Side-chain swaps in an antibody against a DUF5659 protein

The target is a DUF5659 domain-containing protein: MSRDRLHGDLICTEDGYKTCDLYLAAFFATAGCPIKSTTRDAKKVFFLFENNELIEKLKSDYFLRQAKVDALSYADNIKSLKSLCASIIGSRDSHR

The starting antibody Fv, numbered sequentially along each chain, is: VH: EVQLVQSGAEVKKPGASVKVSCKASGYNIANHYMYWVRQAPGQGLEWIGEIHPALGRKNFNEKFKSRATLTVDTSTSTAYLELSSLRSEDTAVYYCARDLSLTYWGQGTLVTVSS VL: DIQMTQSPSSLSASVGDRVTITCKASQNINYFLAWFQQKPGKAPKGLIRSATKLVSGVPSRFSGSGSGTDFTLTISSLQPEDFATYYCQQYSGTPTTFGQGTKVEIK

Predicted complex (target, then binder):
């Protein structure tokens, strides 16, 4: 198992990079990696990104504390993703 | 398969503008940065700029920032570089490329600027 | 801007020779370095990405090494089709920047 699979909920799959780390996902989106899709696994919302060189570089920047983004853009993306997660959890939490 | 196909060679006079096209196939052009690089005859490679269509983000080499315009028409999957106020030193082959490490390259467009 | 310096600017070699080209970055770029081959009249072709990862379809005689500031492209046994100009590129910082190129010529 690679060390990358030990960094919280960041998962590399055939479909791409997945994470439930909202702040990492907001950073990816702010830095130029659009969210491909979202999935829900139990109580967590995962954000799927294309697994490419940009995401690998951005991940490195983020965890090495070398990441730089426009602060207001990042804050806006955090707010948008929090709202999206609340919507996904609310719609999928109806009991059956 | 990713392919980048560019418009044909152009001859321009100093002071004119040129618009080079780069048609992308094999992926969704809206979701990836497109890079523009040029190479003057017998010289090395020089980055011009990059554009991410869905994010509306553009970054330019300061050398070109005042004269270069990058656009993407997602409906035709075509990226464009427009360079204005051409000078003889703008004579070069202009390339579009994809990925940070520039894995996929267009075939290049020779732009000749002469009196 | 991150400056990339290649050495040598040119070299002459024979088929079968081991060829080594170096690239030095003005600051730490981790492993975010690519190598390209370019033949006259052609677009550059990717050889190595992430300093050491061979691009699909590239012969195994090509290899990359290094991290941080000092990087090396090695051709273990030079073939006739390998006479070309080679460039390094850093993609750690914006703007992306290139080495000045190394021309590999037949001896």
């Amino acid at each position: 198992m690679s060390r990358d699979r030990l960094h919280g909920d960041l998962i590399c799959t055939e479909d791409g990079y997945k994470t439930c780390d909202l702040y990492l996902a907001a950073f990816f989106a702010t830095a130029g990696c659009p969210i491909k899709s979202t999935t829900r696994d139990a109580k967590k919302v995962f954000f799927l990104f294309e697994n490419n060189e940009l995401i690998e570089k951005l991940k490195s920047d983020y965890f090495l504390r070398q990441a730089k983004v426009d602060a207001l853009s990042y804050a806006d993306n955090i707010k948008s993703l929090k709202s999206l997660c609340a919507s996904i959890i609310g719609s999928r939490d109806s009991h059956r | 398969e990713v392919q980048l196909v560019q418009s044909g060679a152009e001859v321009k006079k100093p002071g004119a503008s040129v618009k080079v096209s780069c048609k992308a196939s094999g992926y969704n052009i809206a979701n990836h940065y497109m890079y523009w690089v040029r190479q003057a005859p017998g010289q090395g490679l020089e980055w011009i700029g990059e554009i991410h269509p869905a994010l509306g983000r553009k970054n330019f080499n300061e050398k070109f920032k005042s004269r270069a315009t990058l656009t993407v028409d997602t409906s035709t999957s075509t990226a464009y570089l427009e360079l204005s106020s051409l000078r003889s030193e703008d004579t070069a082959v202009y390339y579009c490329a994809r990925d940070l490490s520039l894995t996929y390259w267009g075939q290049g467009t020779l732009v000749t600027v002469s009196s | 801007d991150i400056q990339m310096t290649q050495s040598p600017s040119s070299l002459s070699a024979s088929v079968g020779d081991r060829v080594t080209i170096t690239c030095k970055a003005s600051q730490n770029i981790n492993y975010f370095l690519a190598w390209f081959q370019q033949k006259p009249g052609k677009a550059p072709k990717g050889l190595i990405r992430s300093a050491t990862k061979l691009v699909s379809g590239v012969p195994s005689r090509f290899s990359g090494s290094g991290s941080g500031t000092d990087f090396t492209l090695t051709i273990s046994s030079l073939q006739p089709e390998d006479f070309a100009t080679y460039y390094c590129q850093q993609y750690s910082g914006t703007p992306t920047t290139f080495g000045q190129g190394t021309k590999v010529e037949i001896k």

All structures and binding effects here are computed estimates, untested by experiment.

The first candidate combines VH H52R, VL F32N and VL S92R. VH H52 hydrogen-bonds to the target's G32 backbone, VL F32 rests on target K57 and S60, and VL S92 makes a backbone hydrogen bond to target K57. Predicted binding shows a loss relative to the starting design, which remains the working design. No reliable bound structure emerges, and no single swap can be blamed.

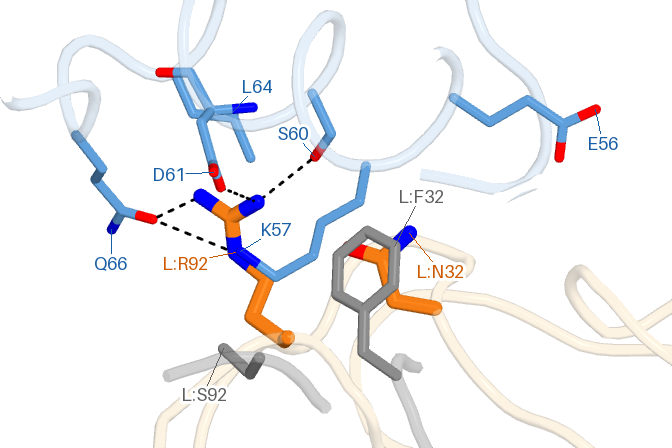
VL S92R and F32N near target E56, K57, S60 and D61, with old side chains gray, new ones orange and target residues blue. The close-ups each come from a single predicted structure, whose polar contacts are dashed; a bond that most other predictions lack is treated as absent in the text.

Next is VL S50R, at a serine that only grazes target E56. The modeled grip is far tighter than before, and this becomes the working design. The arginine lies against target E53 and E56 and forms salt bridges with both. These glutamates sit about one helical turn apart, so a long, positive side chain probably suits them especially well.

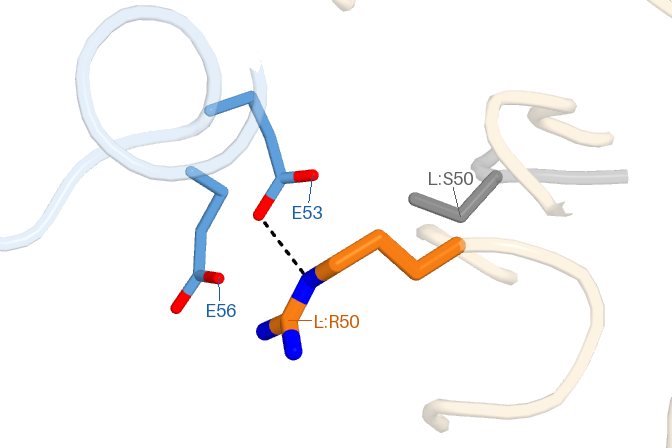
VL S50R with target E53 and E56.

VH I29L, VH L100A and VL R50S come together. VH I29 has no steady contact, VH L100 nestles against target E53, L54 and K57, and VL R50 bridges the glutamates. The model expects greatly diminished binding, and the swaps are dropped. It cannot place the antibody reliably, plausibly because both the arginine's charge and the leucine's bulk are gone.

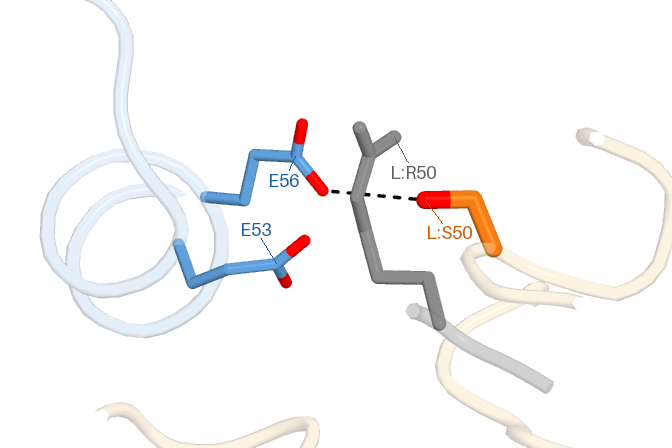
VL R50S with target E53 and E56.

VH D99I replaces an aspartate that hydrogen-bonds to the backbone of target E53 and L54. The prediction is a large loss, so the aspartate stays. No dependable complex is found. Isoleucine's side chain cannot hydrogen-bond, and probably fits poorly against polar backbone groups.

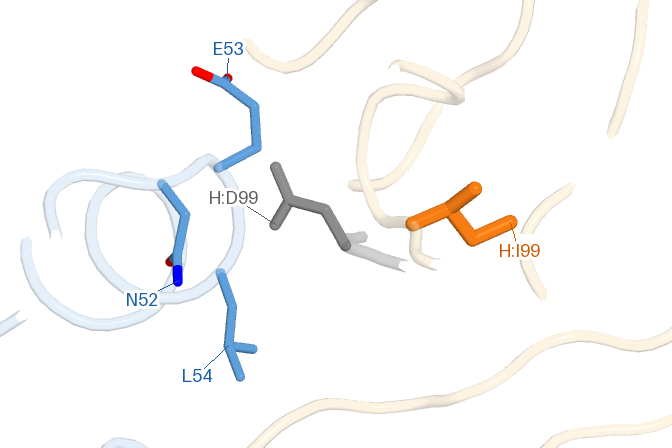
VH D99I laid onto the earlier pose, with target N52, E53 and L54.

Consider VL S92G with VL T94N. The serine's backbone bonds to target K57, while the threonine makes no lasting contact. The predicted grip is far looser, and neither swap is kept. Glycine preserves the backbone bond and asparagine finds no steady partner, but VH N31 loses target P34 and VH H52 loses target G32. The local contacts do not explain these more distant losses.

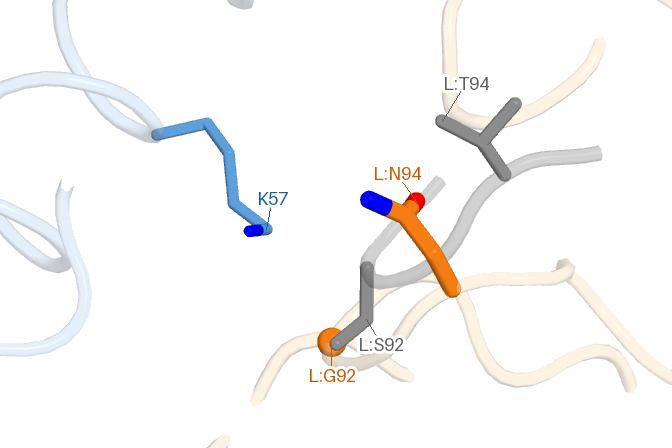
VL S92G and T94N with target K57.

VL F32V changes the ring that now covers target E56, K57 and S60. The model expects much weaker binding, so phenylalanine remains. The antibody has no clear placement; valine is probably too short to cover this stretch of helix.

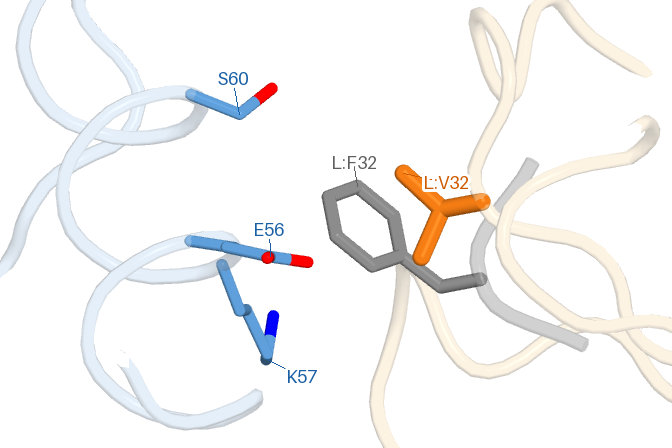
VL F32V with target E56, K57 and S60.

VL S92L alters the residue whose backbone bonds to target K57. Computed binding falls far below the working design, and the swap is discarded. No trustworthy complex appears. Leucine could make the same backbone bond, and glycine fared poorly in its own pairing, so serine's small, polar side chain may itself matter.

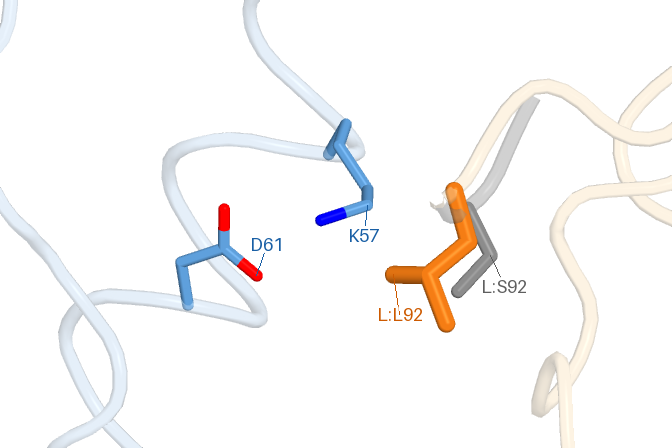
VL S92L laid onto the earlier pose, with target K57 and D61.

The next candidate carries VH L100F, VH S101A and VL R50Q. All three old residues touch target E53; the leucine also meets target L54 and K57, and the arginine target E56. The modeled hold is far looser, and the working design stands. The binding arrangement is unresolved. Neutral glutamine cannot form salt bridges, which could be explanation enough, leaving the VH swaps hard to judge.

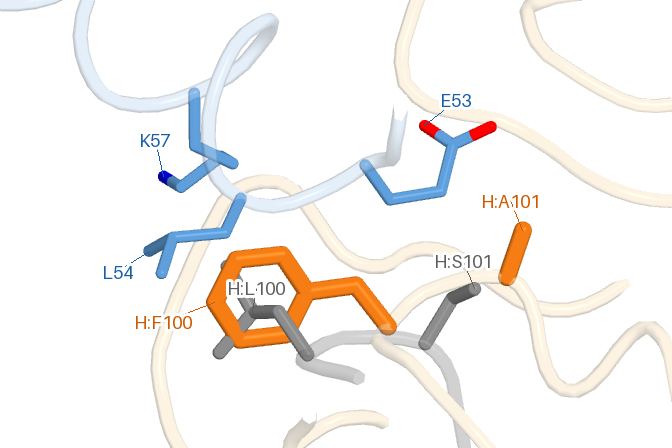
VH L100F and S101A with target E53, L54 and K57.

VL F32K puts lysine in place of the ring lying on target E56, K57 and S60. Greatly reduced binding is expected, and the swap is not kept. The model settles on no structure. Lysine lacks a flat packing face, and its charge may be unwelcome beside target K57.

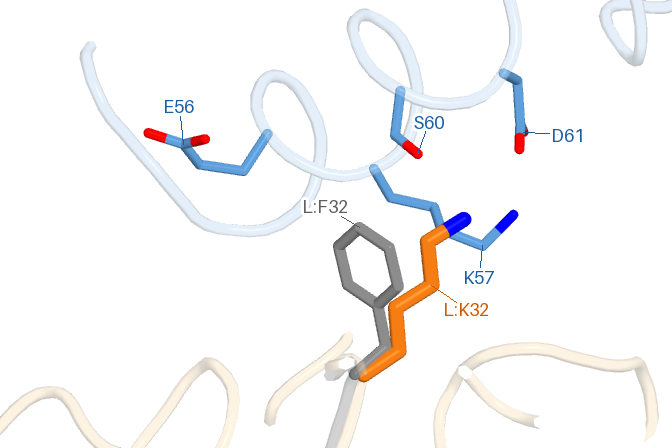
VL F32K laid onto the earlier pose, with target E56, K57, S60 and D61.

Now take VH R98Y with VL F32W. The arginine forms a salt bridge with target E50, and the phenylalanine covers target E56, K57 and S60. The prediction is a gain, and both swaps enter the working design. Tyrosine only brushes target E50, and VH D99 and S101 slacken their contact with target E53, while tryptophan covers the same residues as phenylalanine. Its broader ring may outweigh those losses, though neither swap is tested alone.

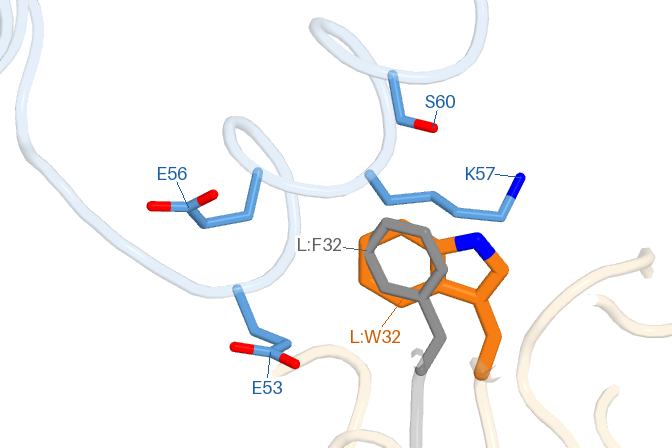
VL F32W with target E53, E56, K57 and S60.

Another candidate joins VH I29L, VH H52N and VL R50S. The isoleucine has no stable contact, the histidine bonds to and rests on target G32, and the arginine bridges target E53 and E56. The predicted grip is far looser, so all three are dropped. Asparagine keeps the bond to the target's G32 backbone, serine hydrogen-bonds to target E53, and VL R49 picks up a salt bridge with target E56. These apparently cannot make up for losing VL R50, though the VH swaps may contribute.

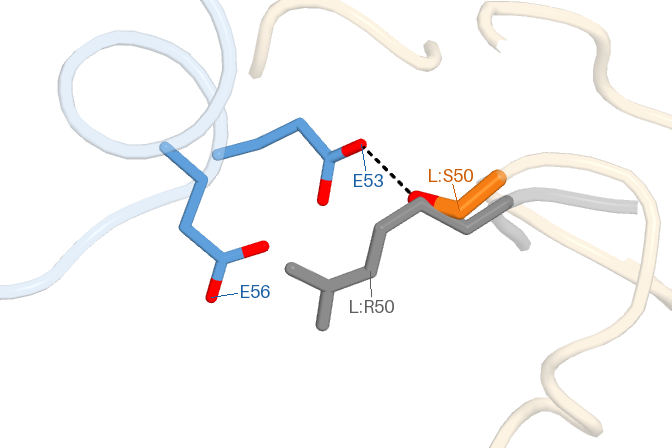
VL R50S with target E53 and E56.

VL R50F changes only the arginine paired with target E53 and E56. The model expects sharply diminished binding, and arginine stays. Phenylalanine scarcely reaches target E53, VL Y91 loses its hold on that glutamate, and VL W32 loses target E56. Bulk without positive charge seems a poor match for this acidic patch.

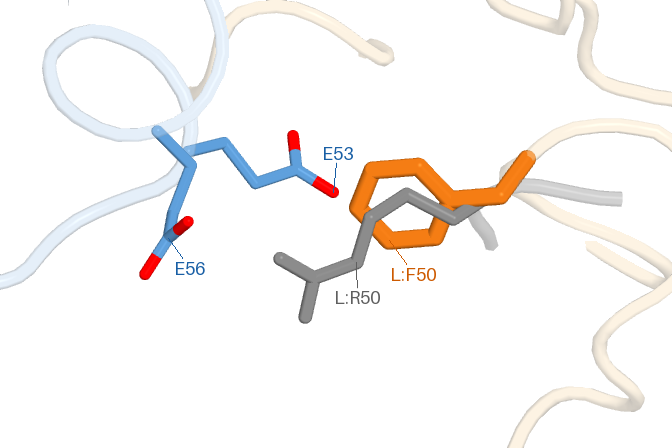
VL R50F with target E53 and E56.

VH A54G, D99E and S101N are tried together. The alanine has no steady contact, and the other two now only skim target E53. Predicted binding shows a gain, and all three are carried forward. VH E99 hydrogen-bonds to the target's E53 backbone, VH N101 presses against that residue, and VL R50 regains packing on target E56. Glycine stays out of steady contact. The longer side chains may close a gap, although credit cannot be divided.

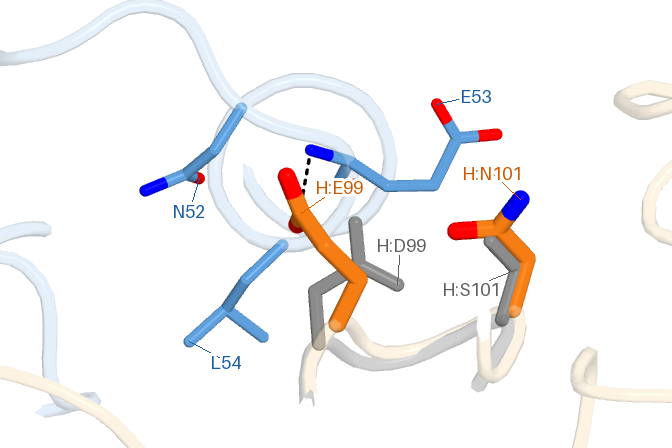
VH D99E and S101N with target N52, E53 and L54.

VH R57H replaces an arginine that hydrogen-bonds to the target's T30 backbone. The modeled grip is about as tight as before, and the working design is unchanged. Histidine makes only glancing contact there, suggesting that this bond adds little.

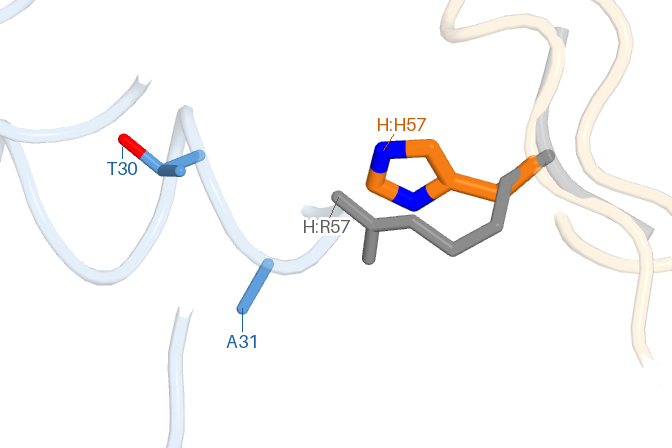
VH R57H with target T30 and A31.

VL W32R exchanges the ring on target E56, K57 and S60 for arginine. The model expects far weaker binding, so tryptophan is retained. No convincing complex forms. Taken with valine and lysine, this suggests that the site needs an aromatic ring.

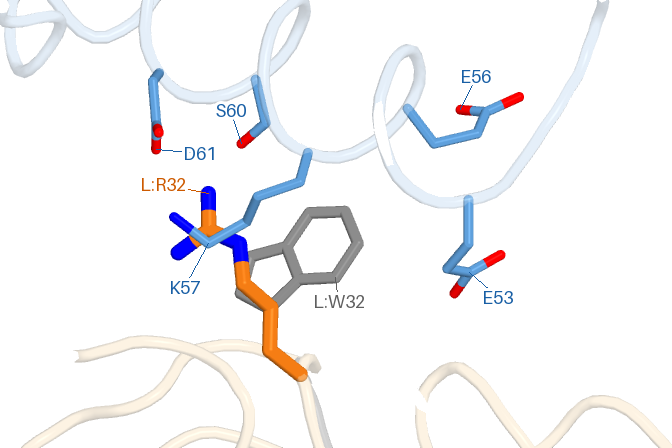
VL W32R laid onto the earlier pose, with target E53, E56, K57, S60 and D61.

VH E99Q accompanies VH L100I. The glutamate bonds to the target's E53 backbone, and the leucine lies against target E53, L54 and K57. The prediction is rough parity, and the working design stays. Glutamine lightly touches target N52 and E53, while isoleucine keeps target E53 and L54 but loses K57. Similar size and polarity seem sufficient here, without a charge at VH 99.

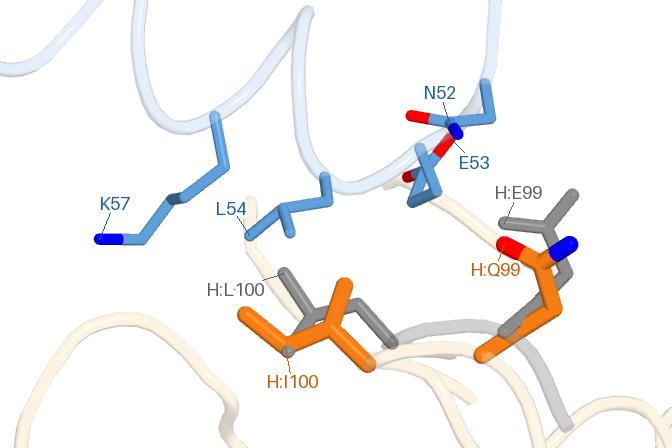
VH L100I and E99Q with target N52, E53, L54 and K57.

VH R57P is paired with VL R50Y. The VH arginine bonds to the target's T30 backbone, and the VL arginine bridges target E53 and E56. The predicted grip is far looser, and both swaps are discarded. The complex cannot be modeled with confidence. Losing the salt bridges is the likelier cause, though proline may also distort the VH chain.

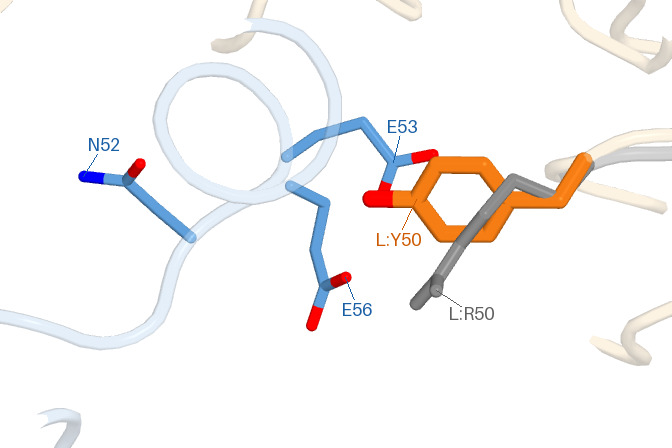
VL R50Y laid onto the earlier pose, with target N52, E53 and E56.

The best design overall carries VH A54G, R98Y, D99E and S101N with VL F32W and S50R. It has a confidently modeled interface and is predicted to bind far better than the start: VH: EVQLVQSGAEVKKPGASVKVSCKASGYNIANHYMYWVRQAPGQGLEWIGEIHPGLGRKNFNEKFKSRATLTVDTSTSTAYLELSSLRSEDTAVYYCAYELNLTYWGQGTLVTVSS VL: DIQMTQSPSSLSASVGDRVTITCKASQNINYWLAWFQQKPGKAPKGLIRRATKLVSGVPSRFSGSGSGTDFTLTISSLQPEDFATYYCQQYSGTPTTFGQGTKVEIK

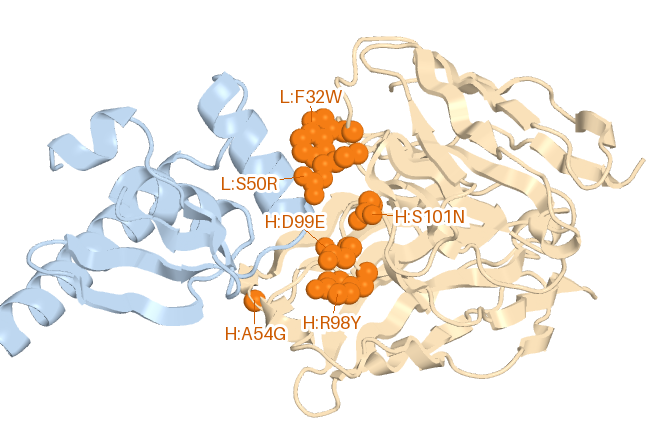
The final complex, with the target pale blue, the antibody pale orange and changed side chains as orange spheres.

Above all, the predictions favor arginine at VL 50, facing the target's helical glutamates E53 and E56, with VL R49 and Y91 also engaging E53. They favor a large aromatic ring at VL 32 over target E56, K57 and S60, and serine at VL 92 beside target K57. In VH, they favor a polar residue at 99 near the target's E53 backbone and leucine or isoleucine at 100 against target L54, while asparagine at 101 is part of a favorable combination. VH N31, H32, Y33 and H52 complete the modeled interface, and VH 57 tolerates histidine. The predictions argue against neutral residues at VL 50, small or positive ones at VL 32, leucine at VL 92 and isoleucine at VH 99.